# Changing a nanobody against mug51

The target is the Schizosaccharomyces pombe serine/threonine-protein kinase mug51: MPALLKINKKKNGQTKIDRLFSKRRKTSLAIEKNHSKASMCTGQSPLNIISYNVPPLIVLRNKTIRNSIEVLVEEMFRDIQMRQQTNVLVAQCPRMIVETQLIGLFQSNYTSVAEELEQSIRTGDIRRLYLNRSDKFCGESCLILRPEFDKLFTYYLCKFKDQEHIYTLIFKLHKLLIENPLPSYTSEELKFNWEERRLLISMGFLILAGTDSYGISLPNLGIFTHILRNSRNDLSNYLKKRPYREVIESSLYNRNVSVACKKKNEAFFGWKFRLCDAIGAGLVDSFMTTCGRAFRLTKKGLEMKF

The starting binder is a nanobody: EVQLVESGGGLVQPGGSLTLSCAASGFTFSYYGLAWYRQAPGKKRELVAGITYGGDTVYMDSVKGRFTISRDNAKNSVYLQMNSLRAEDTAVYYCATDYGYSSSWYEGYFDLWGQGTLVTVSS

Predicted starting complex, target first:
């Protein structure tokens, strides 16, 4: 049963997006019978969805950014585990979030969140990590809490306990990062010679992110990069096939259950977390309809290469 | 038992071609990064080519344009197509994989190695 949804108003946030990206002003939406709930036009959500969803913004505003990230990480990984069951990639994935999820969640409120975030990085409570795709900087960053960061360093110290040169290098790096936490480092701030920096880059602990600017990374971030790439590619490919490249949010939740898209065994974030990332990365626009929130693929999302 | 087995090495003239194969048994390739390393006599082991579980590839500079790494997850195999071979390509070639899903090609992360296959490029 096709249904045309007409959006009769233009929101302030979509005007800002129009200046950054070309997009259609309004479109008709088709509601698919197989993937939509008839009652979703009433605007109600089941309680079970709330237990697996991104916490409401109101709840997060009453927390520090550090504690908000803790809740988001816990909810996202609980949701991914429940949806992906026993998936090897999920079991080995470092517990962190991508920074675009915060951008998409907080949207116009992100400026004040970003200031608090930078302060927490300078205290060492939160670490910004740069994602790598093979040996190339991919431009995305993630946020990890201090306990998980330290746990991963402890793992690598244990792994190389019998290789004194490597052990000492990782130990010195960890100590430097703890004692002088910065978002990125110059060669002078790192206090390693070129040979040591080359080795740390080859090992995946450093990324040259610009002119004399080193970002911090970890060797096992490839799993998270893979999950993120799958999440974005799946959304883009699905929306490309939709009329006007649009979808009602509630119909996406039904698609996860049917698991008809690509590889059932691929790890995916839950839909609310995927949509936060997609908004924050500029891959989709969000807007309201009579049947709830909807999303439209942007030009950037159409041409995505994550 | 979990193992990697290389094959396809041999003697070849300069400018010739070889295809190296690496077959896995006892585990599923599709979740891991795979790499070819080589070691010439008296030299350190060095990365030749790598391929992620997502299909992204890396090559050492001296082999770019001549060598191609590929994987066939259905056959649990990885291949190294070597073209325009030179005397300096003479080495024992090793297949390796990393159970830890490393985003790095540092050889210290690779826990499973094959026995190696000798490639000799000689006129």
């Amino acid at each position: 049963m096709p249904a045309l949804l007409k959006i009769n108003k233009k929101k302030n946030g979509q005007t800002k997006i129009d200046r950054l990206f070309s997009k259609r002003r309004k479109t008709s939406l088709a509601i698919e019978k197989n993937h939509s709930k008839a009652s979703m036009c009433t605007g109600q959500s089941p309680l079970n969805i709330i237990s697996y969803n991104v916490p409401p913004l109101i709840v997060l505003r009453n927390k520090t950014i550090r504690n908000s990230i803790e809740v988001l990480v816990e909810e996202m990984f609980r949701d991914i585990q429940m949806r992906q069951q026993t998936n090897v990639l999920v079991a080995q994935c470092p517990r962190m979030i991508v920074e675009t999820q915060l951008i998409g969640l907080f949207q116009s409120n992100y400026t004040s969140v970003a200031e608090e975030l930078e302060q927490s990085i300078r205290t060492g409570d939160i670490r910004r990590l740069y994602l790598n795709r093979s040996d190339k900087f991919c431009g995305e960053s993630c946020l990890i809490l201090r306990p998980e960061f330290d746990k991963l360093f402890t793992y690598y110290l244990c792994k190389f306990k019998d290789q004194e040169h490597i052990y000492t290098l990782i130990f010195k790096l960890h100590k430097l990062l703890i004692e002088n936490p910065l978002p990125s480092y110059t060669s002078e701030e790192l206090k390693f010679n070129w040979e040591e920096r080359r080795l740390l880059i080859s090992m995946g602990f450093l990324i040259l992110a610009g002119t004399d600017s080193y970002g911090i990374s970890l060797p096992n971030l490839g799993i998270f990069t893979h999950i993120l790439r799958n999440s974005r590619n799946d959304l883009s490919n699905y929306l490309k096939k939709r009329p006007y490249r649009e979808v009602i949010e509630s119909s996406l939740y039904n698609r996860n259950v049917s698991v008809a898209c690509k590889k059932k065994n691929e790890a995916f974030f839950g839909w609310k977390f995927r949509l936060c990332d997609a908004i924050g990365a500029g891959l989709v626009d969000s807007f309201m309809t009579t049947c709830g929130r909807a999303f439209r693929l942007t030009k950037k999302g159409l041409e995505m290469k994550f | 038992e979990v193992q990697l087995v290389e094959s396809g090495g041999g003697l070849v003239q300069p400018g010739g071609s070889l295809t190296l194969s690496c077959a896995a048994s006892g585990f599923t390739f599709s979740y891991y990064g795979l790499a070819w390393y080589r070691q010439a006599p008296g030299k350190k082991r060095e990365l030749v080519a790598g391929i992620t579980y997502g299909g992204d590839t890396v090559y050492m500079d001296s082999v770019k344009g001549r060598f191609t790494i590929s994987r066939d997850n259905a056959k649990n195999s990885v291949y190294l197509q070597m073209n325009s071979l030179r005397a300096e390509d003479t080495a024992v070639y090793y297949c390796a994989t990393d159970y830890g899903y490393s985003s790095s090609w540092y050889e210290g992360y690779f826990d499973l190695w094959g026995q190696g296959t000798l490639v000799t490029v000689s006129s």

Residues are numbered sequentially along each chain, not by an antibody scheme. All structures and binding effects here are computed predictions, not measurements.

At the starting site, binder Y106 and Y109 in CDR3 cover a largely hydrophobic surface around target F160 and M203. Binder Y31 and Y101 meet target L89, while binder D56 forms salt bridges with target R133 and R229.

Variant 1. The predicted effect of G33D+Y99L+Y106F on binding is detrimental. Originally, binder G33 has no stable contact, Y99 grazes target Q92, and Y106 rests against target F160, L199 and M203. The variant cannot be placed reliably on the target, so contacts cannot tell us which change is responsible.

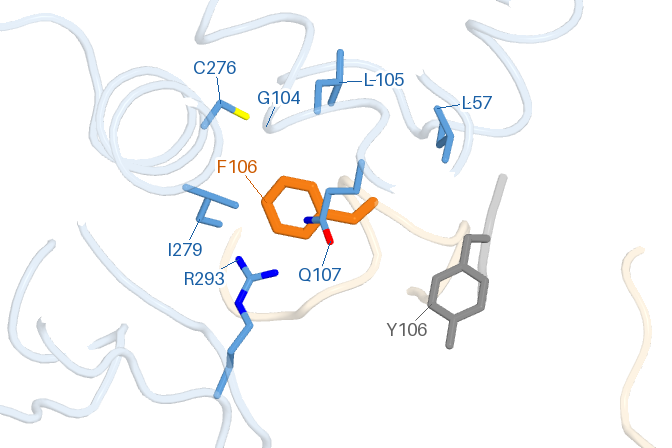
Y106F, with the old binder overlaid on the new pose, shows the old side chain in gray, the new in orange, and target residues including L57, L105 and I279 in blue. Dashes in these pictures mark polar contacts in a single prediction; the text counts only contacts that most of the models share.

Variant 2. The binding prediction for G33D+V58Y+Y99L is a loss relative to the start. Binder V58, in CDR2, only brushes target D135. Tyrosine is much bulkier, but without a dependable pose we cannot say what it would meet.

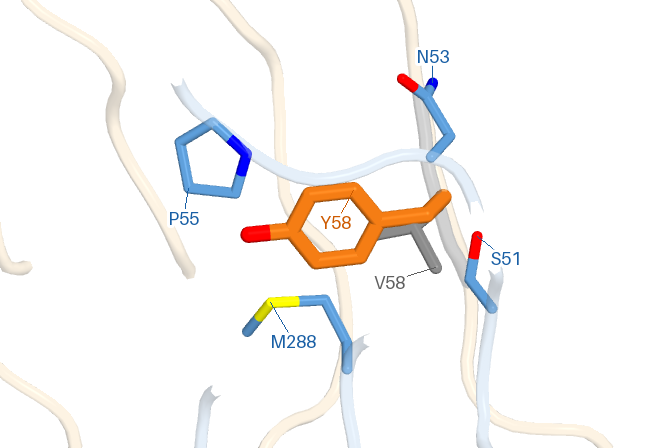
V58Y is shown with target S51, N53, P55 and M288, the old binder overlaid on the new pose.

Variant 3. When G33D+Y99L+Y101L is introduced into the start, the modelled complex is weaker. Leucine at binder position 101 removes the aromatic ring that lay against target L89 and I223. The pose is again uncertain, and the cost of losing that ring cannot be separated from the other changes.

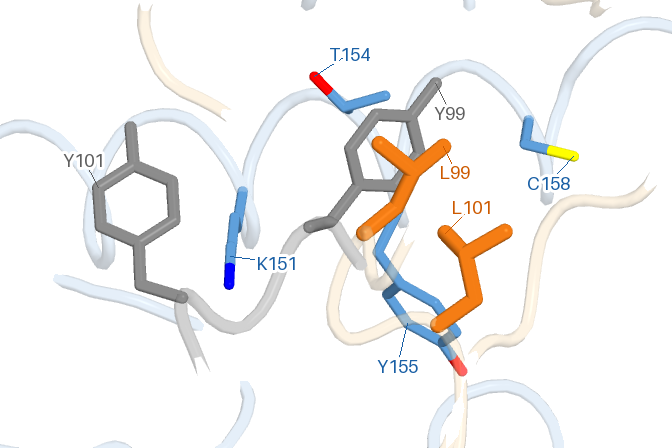
Y101L+Y99L is shown with target K151, T154, Y155 and C158, the old binder overlaid on the new pose.

Variant 4. If you make G33D+Y99L+S104G, predicted binding goes down. Glycine removes the binder hydroxyl that bonded to the backbone of target S202, and no convincing pose emerges. Every variant so far shares G33D+Y99L, which casts suspicion on one or both. The start remains the best design so far.

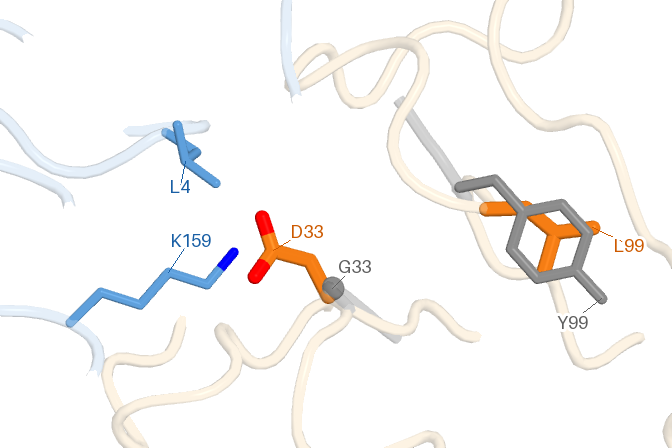
Y99L+G33D is shown with target L4 and K159, the old binder overlaid on the new pose.

Variant 5. The computed effect of Y101F on binding is favorable. This CDR3 tyrosine touched target L89 and I223. Phenylalanine keeps both and also reaches V88 and Q92 as the pose shifts, while binder Y53 gains packing against target I223. Dropping the hydroxyl plausibly suits this mostly nonpolar patch, since burying a polar group without a partner is costly. This becomes the best design so far.

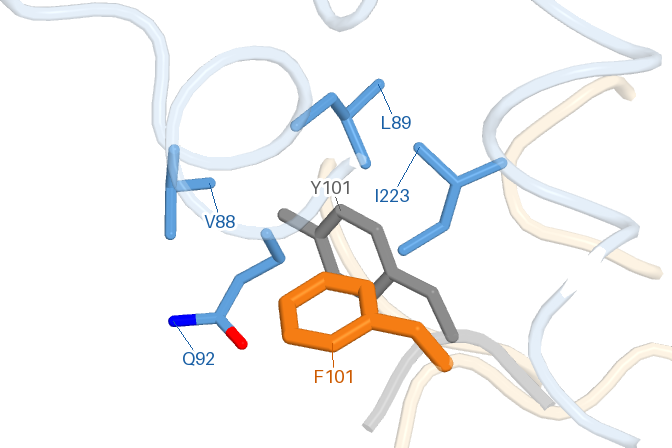
Y101F is shown with target V88, L89, Q92 and I223.

Variant 6. The binding prediction for G33F+Y99S+S103D is essentially no change. Binder positions 33 and 99 make no lasting contact before or after. At 103, serine's hydrogen bonds to target N132 and the backbone of D135 and P219 give way to aspartate packing against G222. Target K159 loses its salt bridge to binder D111 but gains packing from binder Y109. These exchanges may roughly cancel, and variant 5 is kept.

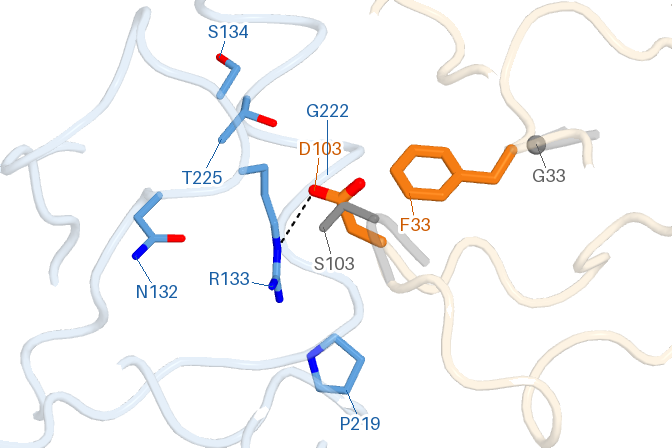
S103D+G33F is shown with target residues including N132, R133, P219 and G222.

Variant 7. When G33D+Y99T+F101Y is introduced, the modelled complex is much weaker. The reversion undoes the favorable change at binder position 101, and the binder has no reliable placement. G33D now accompanies that failure without Y99L, suggesting that a carboxylate at this CDR1 position disturbs the binding loops. Variant 5 stays.

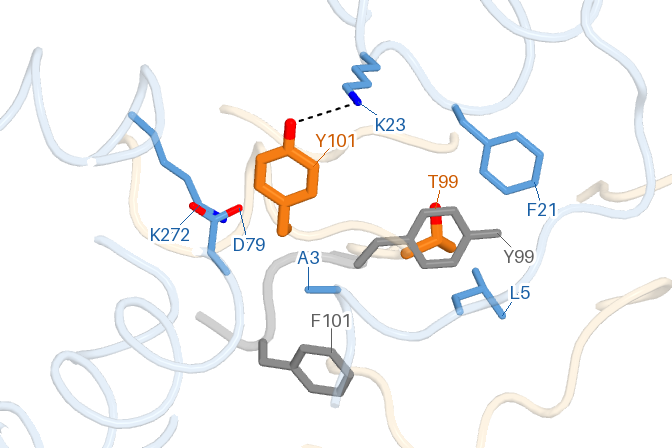
F101Y+Y99T is shown with target residues including L5, F21 and K23, the old binder overlaid on the new pose.

Variant 8. If you make Y99S+S104T, predicted binding stays about level. Binder S104 bonded to the backbone of target S202 and lay against M203, whereas threonine only skims that area. The pose shifts, bringing binder S99 and F27 against target I7, V2 against target L4, and T28 into a hydrogen bond with target N12. Binder Y53 loses its hold on target G222 and I223, perhaps offsetting those gains. Neither change is kept.

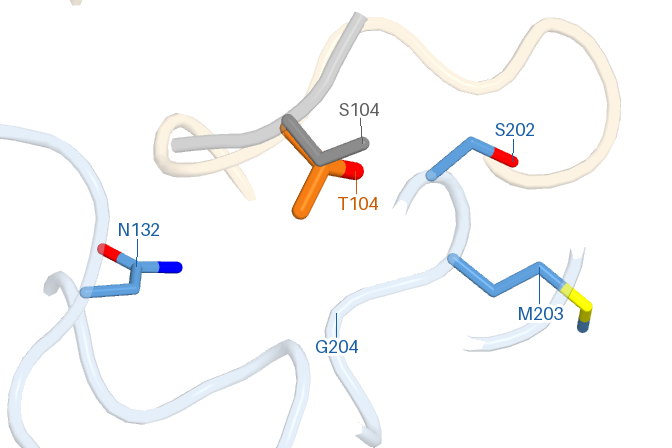
S104T is shown with target N132, S202, M203 and G204, the old binder overlaid on the new pose.

Variant 9. The predicted effect of Y99L+S104T on binding is favorable. Binder T104 stays against target M203 without serine's hydrogen bond, and binder Y109 gains packing against target K159. This differs from variant 8 only at position 99, so leucine seems preferable to serine there. Since L99 has no persistent target contact, it may act by supporting the shape of CDR3. Both changes join Y101F in the best design so far.

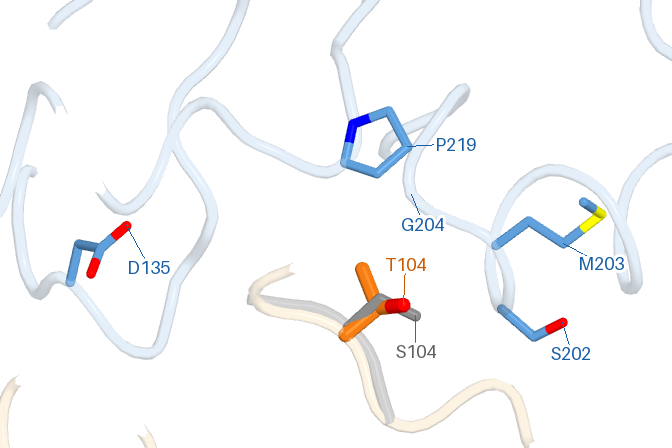
S104T is shown with target D135, S202, M203, G204 and P219.

Variant 10. The binding prediction for G33M+F101Y+T104S is a probable loss. Binder M33, like glycine, makes no stable contact, and S104 trades packing against target M203 for the backbone bond to S202. Binder Y101 touches the same residues as phenylalanine did, so any penalty there may come from burying its hydroxyl. No change is isolated, and variant 9 stays.

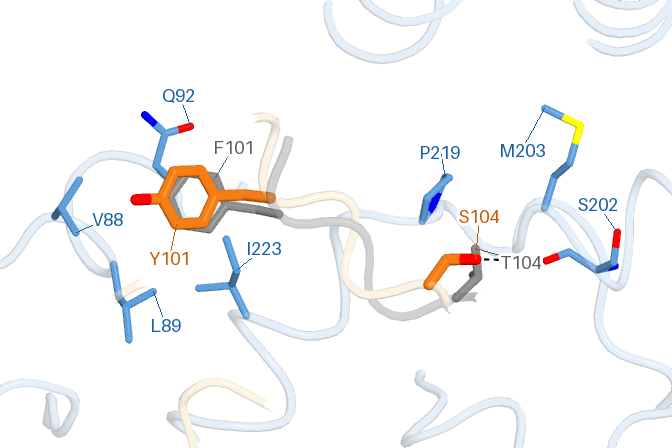
F101Y+T104S is shown with target residues including V88, L89, S202 and M203.

Variant 11. When G33D+F101Y is introduced, the modelled complex is much weaker. Binder F101 had covered target V88, L89, Q92 and I223, but now no trustworthy pose remains. Tyrosine could occupy that patch in variant 10, so aspartate at 33 is the likelier cause. Variant 9 again stays.

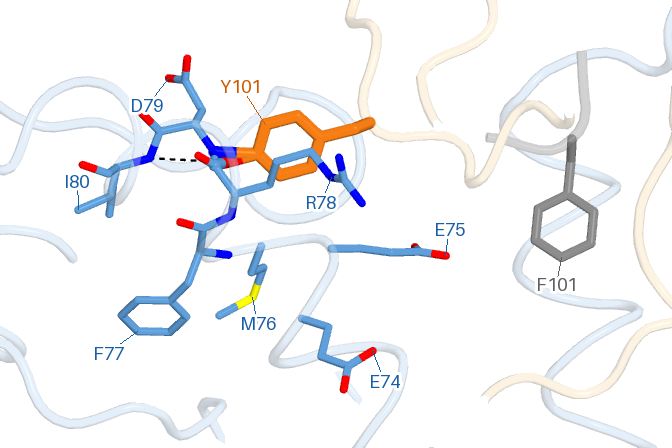
F101Y is shown with target residues E74 through I80, the old binder overlaid on the new pose.

Variant 12. If you make T28E+S30R+G33M+T52H+T104H, predicted binding goes up. Where binder T104 lay against target M203 alone, histidine also reaches G204 and P219 and hydrogen-bonds to N132. Its ring offers both a flat packing surface and polar nitrogens. In CDR1, E28 and M33 make no lasting contact, and R30 grazes target K262 and N265. In CDR2, H52 just reaches target S134. Binder S102 gains a hydrogen bond to target Y156, while S103 loses its backbone bond to target P219. H104 looks the likeliest contributor, though it is not tested alone. All five changes carry forward.

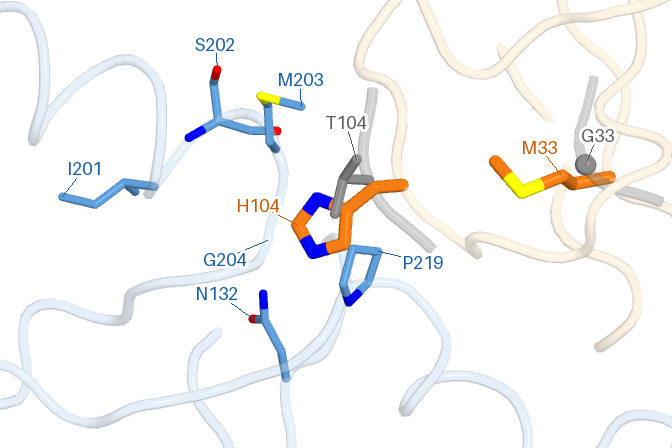
T104H+G33M is shown with target residues including N132, M203, G204 and P219.

Variant 13. The computed effect of R30N+S103H+H104T on binding is strongly detrimental. Threonine at 104 retains only the contact with target P219. Binder H103 adds target I223 to its G222 contact, N30 and Y53 make backbone hydrogen bonds to target K264, and H52 engages target H226. However, binder Y31 leaves target N87, and Y53 loses its packing against L89 and its bond to I223. The new contacts apparently cannot replace those lost. Variant 12 stays.

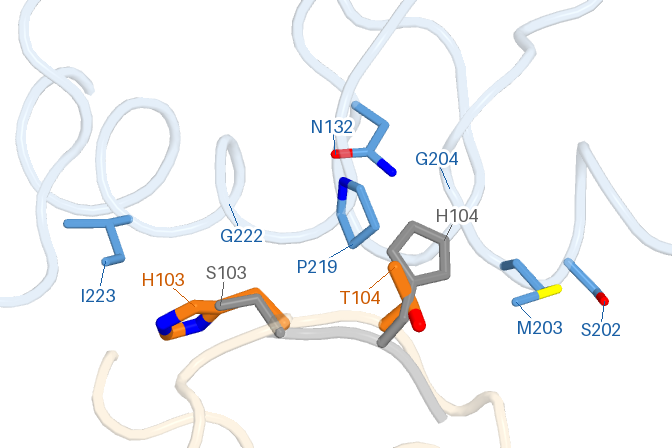
H104T+S103H is shown with target residues including N132, M203, P219 and I223.

Variant 14. The binding prediction for M33F+H104T is a large loss. Binder M33 had no stable contact, while H104 linked target N132 with the M203 surface. The new pose is too uncertain to explain the result. F33 and T104 were each tolerated earlier, so their combination or the surrounding changes may matter. Neither is kept.

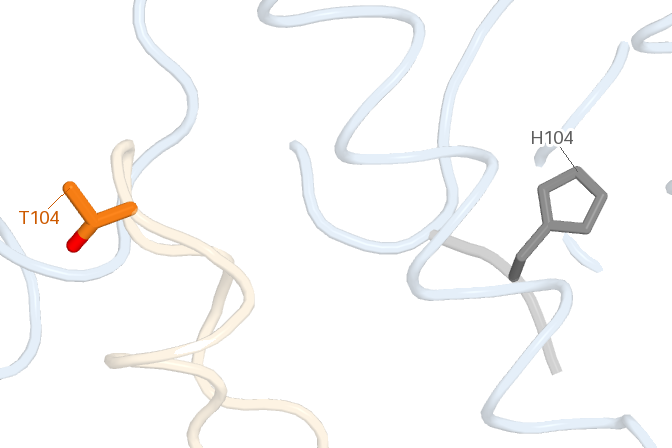
H104T is shown with the old binder overlaid on the new pose and no target residue near enough to draw.

The overall best is variant 12, which carries T28E+S30R+G33M+T52H+Y99L+Y101F+S104H relative to the start. It is predicted to bind far better than the start, with moderate confidence in the modelled interface.

Its sequence is: EVQLVESGGGLVQPGGSLTLSCAASGFEFRYYMLAWYRQAPGKKRELVAGIHYGGDTVYMDSVKGRFTISRDNAKNSVYLQMNSLRAEDTAVYYCATDLGFSSHWYEGYFDLWGQGTLVTVSS

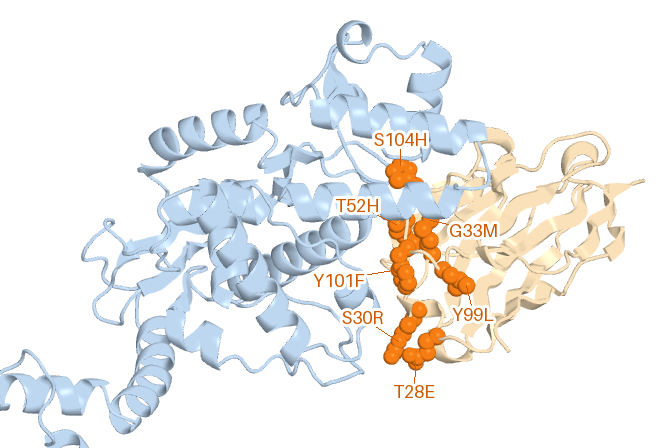
The final complex shows the target in pale blue, the binder in pale orange, and side chains that differ from the start as orange spheres.

The predictions favor an aromatic binding face. Binder Y31, Y53 and F101 gather around target L89, with phenylalanine preferred to tyrosine at 101. Binder Y106 and Y109 cover target F160 and M203. Acidic binder residues pair with the basic parts of the site, D56 with target R133 and R229 and D111 with target K159, although neither was varied.

At binder position 104, the favored design has histidine, which can both pack and hydrogen-bond, and leucine at 99 appears to help indirectly. The predictions argue against combinations that return H104 to threonine, and most consistently against aspartate at 33: every variant carrying it fares worse and lacks a reliable pose, even though that position never shows a stable target contact.